Engineer: The target is a DUF6957 domain-containing protein: MASVQEPDFMKGPRTPLEGLTGTSEARALAVERFPKKPYCLVRDWTIFRIEVTRDELFKCHAAGQLPMILFAHNVAEDSQGRFERGDWARSSMCTGFHDGVAFETRNTVYVLIGPGHEQLASLKDVFSLF

The starting binder is a nanobody: DVQLVESGGGLVQPGGSLRLSCAASGFTLGDYTFGWFRQAPGKEREFIGAIDWEYGIPYYAVSEKGRFTISRDNSKNTLYLQMNSLRPEDTAVYYCAAPDPEGRPYDLRGYPYWGQGTLVTVSS

The two are predicted to dock like this:
Amino acid sequence: MASVQEPDFMKGPRTPLEGLTGTSEARALAVERFPKKPYCLVRDWTIFRIEVTRDELFKCHAAGQLPMILFAHNVAEDSQGRFERGDWARSSMCTGFHDGVAFETRNTVYVLIGPGHEQLASLKDVFSLF
Amino acid sequence: DVQLVESGGGLVQPGGSLRLSCAASGFTLGDYTFGWFRQAPGKEREFIGAIDWEYGIPYYAVSEKGRFTISRDNSKNTLYLQMNSLRPEDTAVYYCAAPDPEGRPYDLRGYPYWGQGTLVTVSS
Repeated sequence: MASVQEPDFMKGPRTPLEGLTGTSEARALAVERFPKKPYCLVRDWTIFRIEVTRDELFKCHAAGQLPMILFAHNVAEDSQGRFERGDWARSSMCTGFHDGVAFETRNTVYVLIGPGHEQLASLKDVFSLF
Repeated sequence: DVQLVESGGGLVQPGGSLRLSCAASGFTLGDYTFGWFRQAPGKEREFIGAIDWEYGIPYYAVSEKGRFTISRDNSKNTLYLQMNSLRPEDTAVYYCAAPDPEGRPYDLRGYPYWGQGTLVTVSS
């Protein structure tokens, strides 16, 4: 439906990363490794590494989380229909990042397909995304 | 199991202020970004803003510029909408809502849980 206009903070420095080759491989990984958890397969993604203070990092780790949030311009498939194909998605805070391709949150595993990036961002900027 | 209950609505004169409350129960609050919406008579439900519970970071619809403030109180499991400089066009039923934790805060499709609403009437 509507696409997300890329905000200015996303135009800063970023590091290229690579996910899995395609949707079938990504789905297989999700089902095999996370059989009881909802999955979301995504393309055109960015991992935001959140700029945190020492106290914020402590809170994050105490919550079982890593200071990382995923943003994807293109959902390829969502196991629960929370996102339609082609929608953008923003994850909640990361609980695990597995093999560079599976971005886990408390409620979802996002499996990364194709090229993407990582970059620094503030917590406020990332939570302001639609 | 889960419940959202709004309160604090009422009749207020133009230029006045109100603080709405939303009590949440049955949620693991730290997973959620809670939203405030309103619906004026004859109009569609409109996103006002949201707040990430864990980190307390609010954000607002582009159209809401400085009159409304969203906050939360961890000890009371309550979020608030402070509305200042109220105008007759702010007359609406105000709702709090809880999304799927992986939701899009402005998108109604991502909010399975809603309160009953509280009516705010701005009139002389």

How does it sit?

Analyst: All structures and binding effects here are computed, not measured. In the binder's CDR3, E102 hydrogen-bonds to target S92, T105 and Y110, while R104 and Y106 lie against target W88. In CDR2, D52, I57 and Y59 gather around target F127, on a helix, and Y55 reaches target Q65, M93 and L123. In CDR1, D31 forms a salt bridge with target R106.

Engineer: Binder G103 only grazes target R90. What does G103L do?

Analyst: It underperforms the starting design in silico, with no reliable binding pose. The loop, as it stands, may need glycine's flexibility.

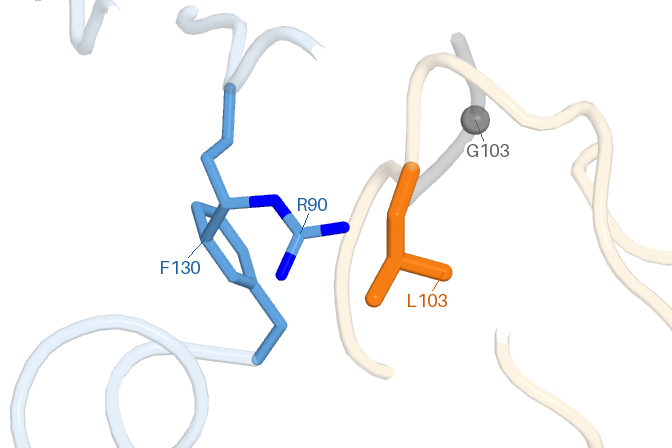
G103L near target R90 and F130, with the old residue gray, the new one orange and target residues blue. Each close-up shows one of several predicted models, with close polar atoms joined by dashes; the text follows the consensus of the predictions, so the two can differ.

Engineer: What about D31E, D100E and R104D? D31 pairs with target R106, D100 touches target R82, and R104 pairs with target D87 while resting on F83 and W88.

Analyst: The combination is predicted to be harmful, and its contacts are uncertain. Placing a negative charge beside target D87 could cause repulsion, though no replacement is isolated.

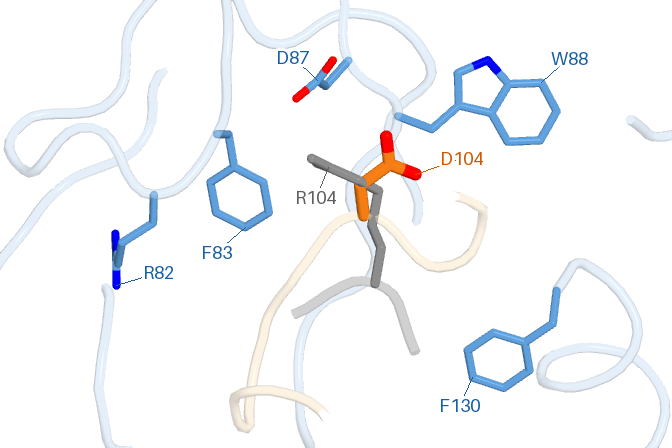
R104D with target R82, F83, D87 and W88.

Engineer: And D31N, E102Y and Y106W? These alter the salt bridge to target R106, the hydrogen bonds around target S92, and the contacts with target W88 and F130.

Analyst: This variant is expected to be a weaker binder. It cannot be placed reliably. Tyrosine may fit poorly where a carboxylate accepts hydrogen bonds, but the other replacements could also matter.

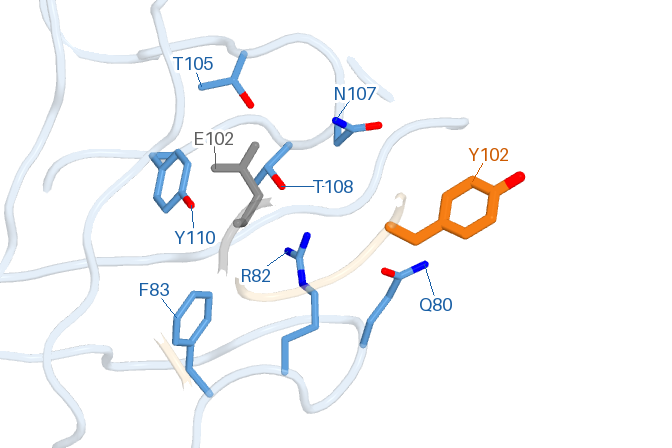
E102Y laid onto the starting pose, near target F83, T105, T108 and Y110.

Engineer: How does R104Y fare alone, given the arginine's contacts with target F83, D87 and W88?

Analyst: It underperforms in silico, leaving the pose unresolved. An aromatic ring probably cannot substitute for a positive charge near target D87. The starting design remains the parent.

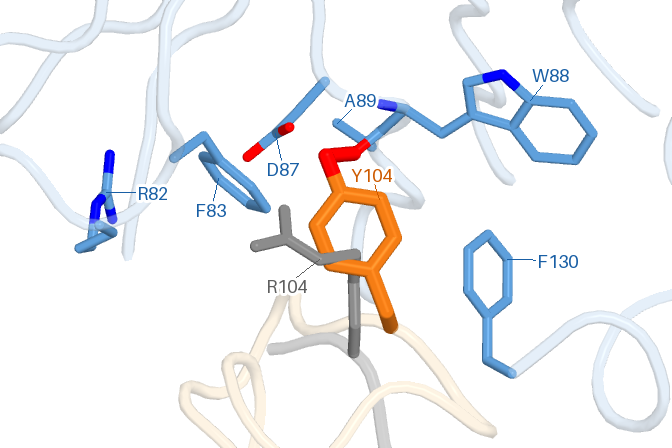
R104Y beside target F83, D87 and W88.

Engineer: Take P101S, E102D and P105A. P101 rests against target N107, E102 bonds to target S92, T105 and Y110, and P105 brushes target F130.

Analyst: Together they are predicted to be helpful, and this variant becomes the parent. S101 hydrogen-bonds to target N107, D102 keeps the glutamate's hydrogen bonds and adds target T108, and A105 settles against target F130. CDR2 loses its packing against target K124 and S128. The shorter acid and a less rigid loop may suit this polar site, but the credit belongs to the group.

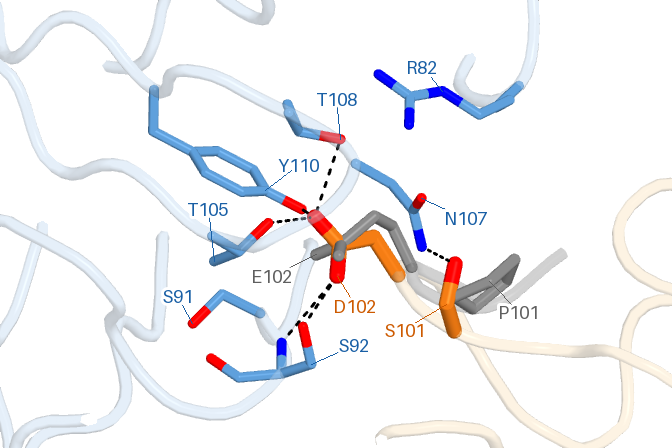
E102D and P101S with target S92, T105, N107, T108 and Y110.

Engineer: What of S101P, Y106G and R109G? In this parent, S101 bonds to target N107, Y106 lies on target W88 and F130, and R109 forms a salt bridge with target E84.

Analyst: A weaker binder is expected. No dependable pose emerges, and losing any of those side-chain interactions could contribute.

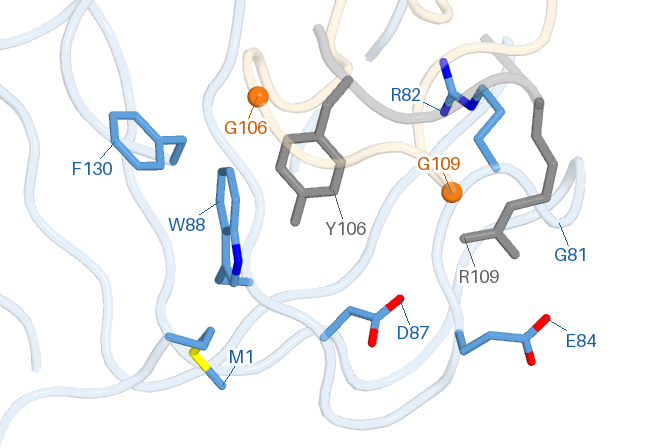
Y106G and R109G with target E84, W88 and F130.

Engineer: Consider Y55R, D102F and Y106W. Y55 bonds to target Q65 and touches K59, M93 and L123. D102 holds the polar site around target S92, and Y106 meets target W88 and F130.

Analyst: The variant underperforms badly in silico and has no trustworthy pose. Phenylalanine cannot make the aspartate's hydrogen bonds, and arginine may be repelled by target K59. Either could be responsible.

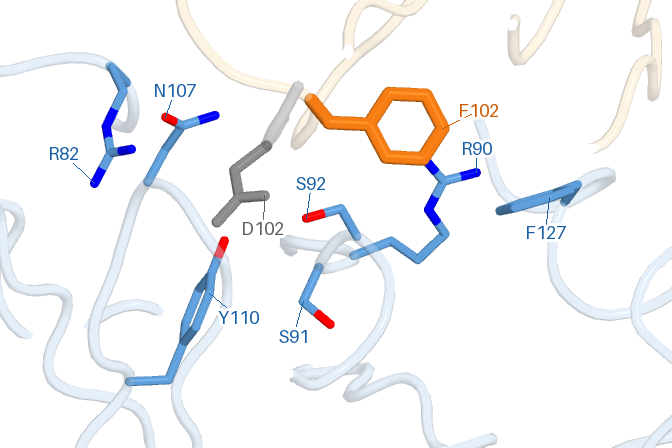
D102F laid onto the parent's pose, near target R90, S92 and Y110.

Engineer: And D31T, Y55K and S101Y? Here D31 contacts target Q65 and R106, Y55 covers the patch around target M93, and S101 bonds to target N107.

Analyst: These are predicted to be very harmful together. The new contacts are unknown, but lysine, like arginine, may be a poor substitute for a ring lying on hydrophobic residues beside a positive charge. Its share of the loss is not isolated.

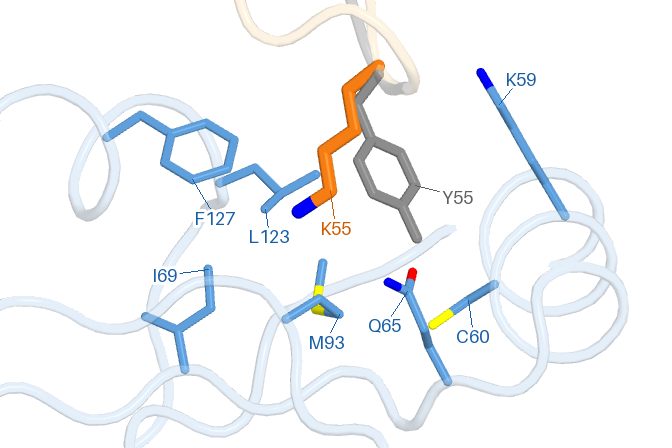
Y55K laid onto the parent's pose, near target K59, Q65, M93 and L123.

Engineer: Binder P58 makes no consistent contact with the target. What does P58T do?

Analyst: It underperforms in silico, without a clear pose. Contacts do not explain this, though proline might help shape CDR2.

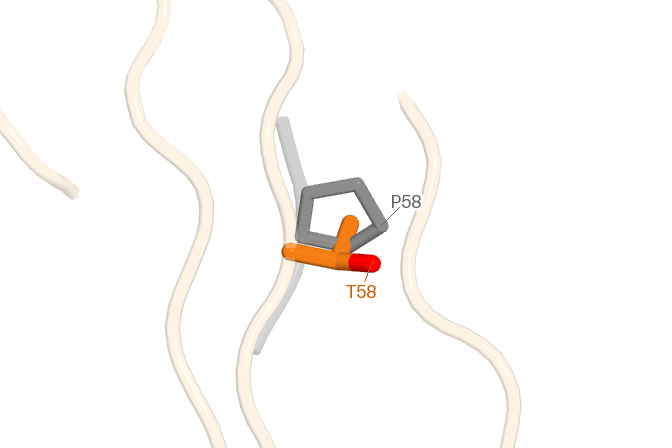
P58T, with no target residue close enough to draw.

Engineer: What about R109G alone, at the arginine that pairs with target E84?

Analyst: That variant is expected to be a much weaker binder, and its placement is uncertain. This parent may depend on the salt bridge, or on the arginine to support CDR3.

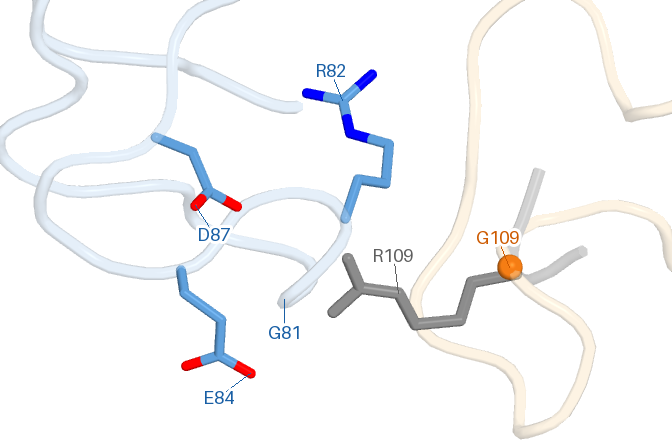
R109G laid onto the parent's pose, near target R82, E84 and D87.

Engineer: And Y106G alone, at the tyrosine lying on target W88 and F130?

Analyst: It outperforms the parent in silico and is carried forward. G106 only skims target F130, but binder D31 gains a backbone hydrogen bond to target N107, and binder R72 no longer sits near the like-charged target K59. Removing the ring may let the nanobody seat better. This also suggests that Y106G is not the cause of the earlier loss alongside S101P and R109G.

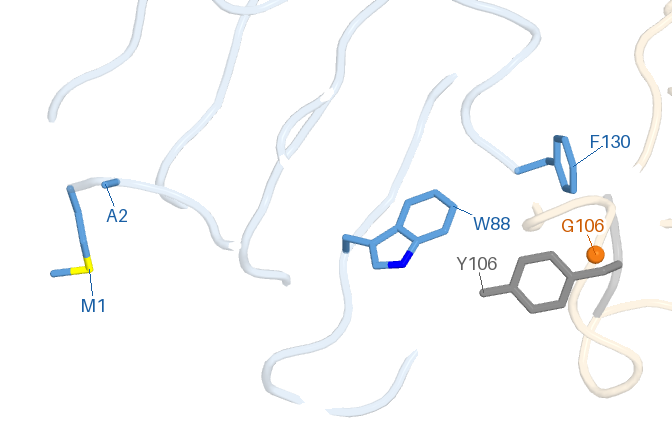
Y106G with target W88 and F130.

Engineer: D31 now has that backbone bond and a salt bridge with target R106. How does D31N fare?

Analyst: It is predicted to be harmful. N31 merely rests against target N107, and the hydrogen bonds from binder G30 and S101 to target R106 and N107 disappear, although binder Y55 gains contact with target F127. The negative charge probably helps hold this edge of the interface.

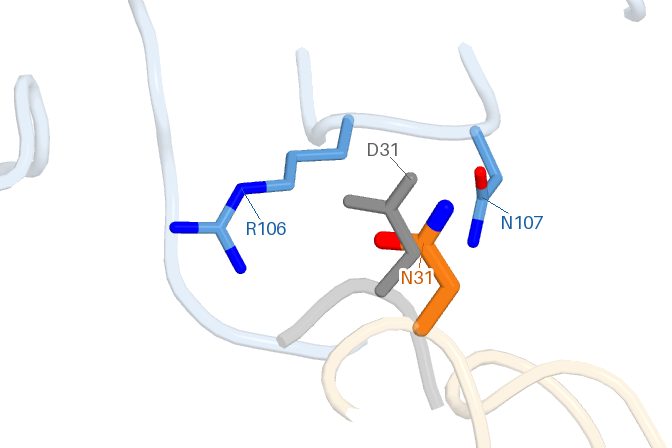
D31N beside target R106 and N107.

Engineer: What about D52F, D102Y and R104Y? D52 touches target F127, D102 bonds to target S92, T105, T108 and Y110, and R104 lies along target F83 and W88.

Analyst: A far weaker binder is expected, with no convincing pose. Every variant with a ring at binder position 102 has lost ground, suggesting a cramped polar site, though each carries other replacements too.

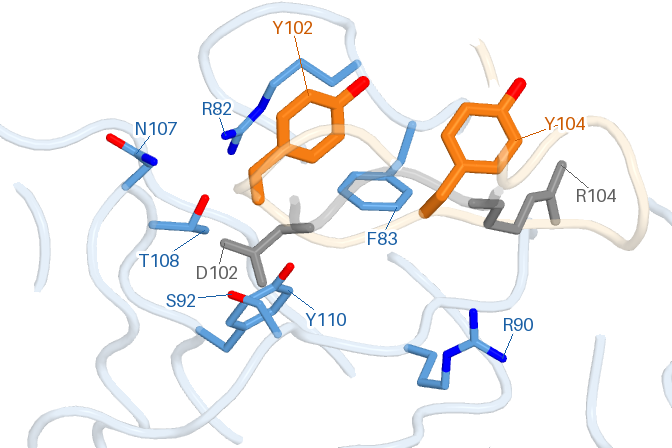
D102Y and R104Y with target F83, S92, T108 and Y110.

Engineer: P58 still has no lasting target contact. What does P58T do in this parent?

Analyst: It again underperforms in silico. T58 gains a backbone hydrogen bond to target K124, and binder A105 meets target F130. However, CDR1 loses its backbone bonds to target R106 and N107, binder D100 loses a salt bridge with target R82, and binder R72 again approaches target K59. A shift in seating may cost more than the new bond gives.

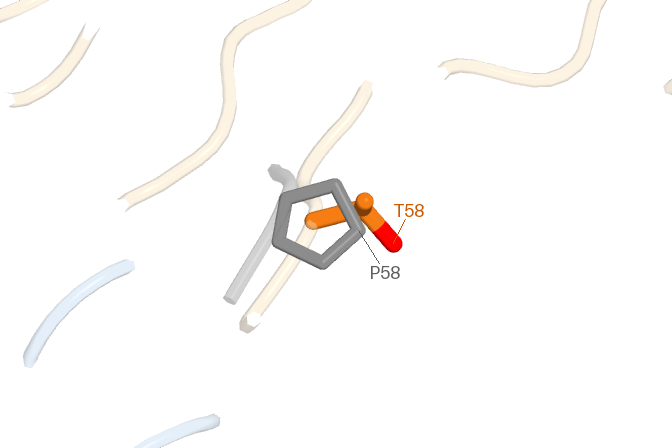
P58T, with no target residue within drawing range.

Engineer: Take G30N, P99V and G103L. G30 makes a backbone hydrogen bond to target R106, P99 has no regular target contact, and G103 brushes target F83.

Analyst: This variant is expected to be a much stronger binder and becomes the parent. L103 packs against target R82 and F83, N30 only grazes target R106, and V99 makes no consistent contact. Binder E54 and D100 gain hydrogen bonds to target Q65 and N107 respectively, and binder Y59 regains target S128. Binder D31 and S101 lose their bonds to target N107, and D100 loses its salt bridge. Leucine plausibly adds hydrophobic packing, but G103L alone underperforms in the starting design, so any benefit seems to depend on the surrounding sequence.

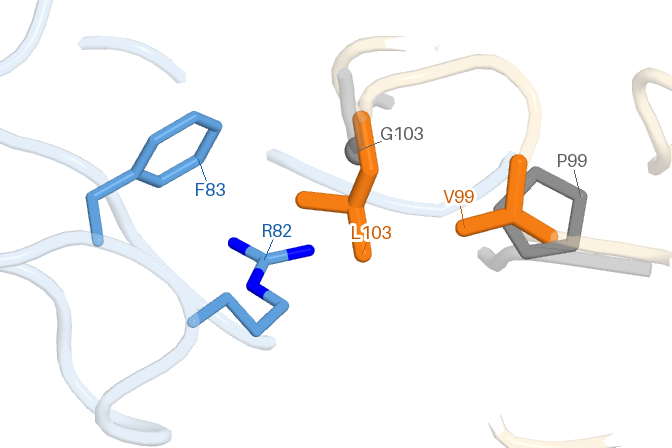
G103L and P99V with target R82 and F83.

Engineer: And D100E, D102E and A105P? D100 bonds to target N107, D102 bonds around target S92, including to its backbone, and A105 lightly touches target F130.

Analyst: The set is predicted to be very harmful. E100 has no stable contact, E102 keeps the side-chain hydrogen bonds but loses the one to the backbone of target S92, and P105 presses on target F130. The longer acids may overshoot their partners, or proline may constrain the loop.

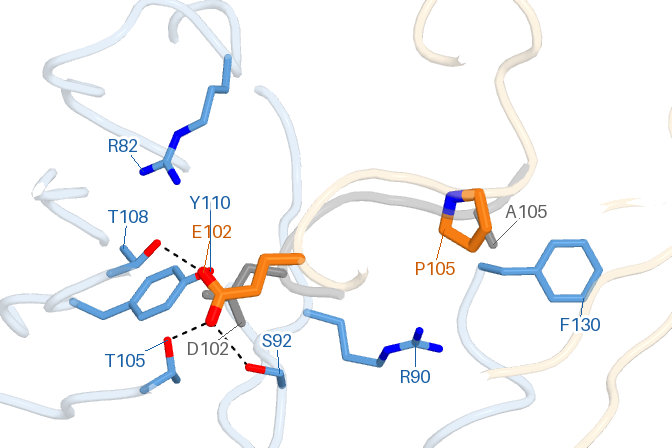
D102E and A105P with target S92, T105, T108, Y110 and F130.

Engineer: Which design comes out best overall?

Analyst: The one carrying G30N, P99V, P101S, E102D, G103L, P105A and Y106G. It has a confidently modelled interface and far outperforms the start in silico: DVQLVESGGGLVQPGGSLRLSCAASGFTLNDYTFGWFRQAPGKEREFIGAIDWEYGIPYYAVSEKGRFTISRDNSKNTLYLQMNSLRPEDTAVYYCAAVDSDLRAGDLRGYPYWGQGTLVTVSS

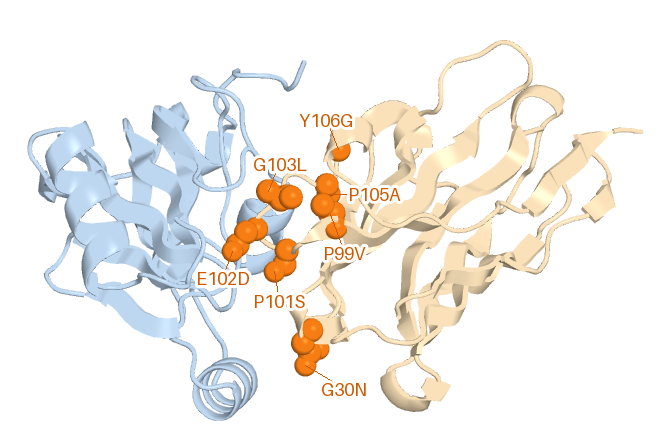
The whole final complex, with the target pale blue, the binder pale orange and side chains that differ from the start as orange spheres.

Engineer: What does this target want from a binder?

Analyst: The predictions favor a short acid at binder position 102, hydrogen-bonded to target S92, T105, T108 and Y110. Around it, they favor aspartate at 100 for target N107, arginine at 104 for target D87 and W88, and aspartate at 31 for target R106. In the remodelled CDR3, leucine at 103 covers target R82 and F83, and glycine at 106 bonds backbone to backbone with target F130. CDR2 supplies aromatic and hydrophobic packing, with Y55, I57 and Y59 spread over target M93, L123 and F127, while binder E54 adds polar contacts to target Q65 and R106.

The predictions disfavor neutralizing binder D31 or replacing R104. They also favor keeping P58 and R109, although neither is among the final contacts. Rings at 102, positive charges at 55 and longer acids at 100 and 102 look best avoided, though that evidence comes only from combined replacements.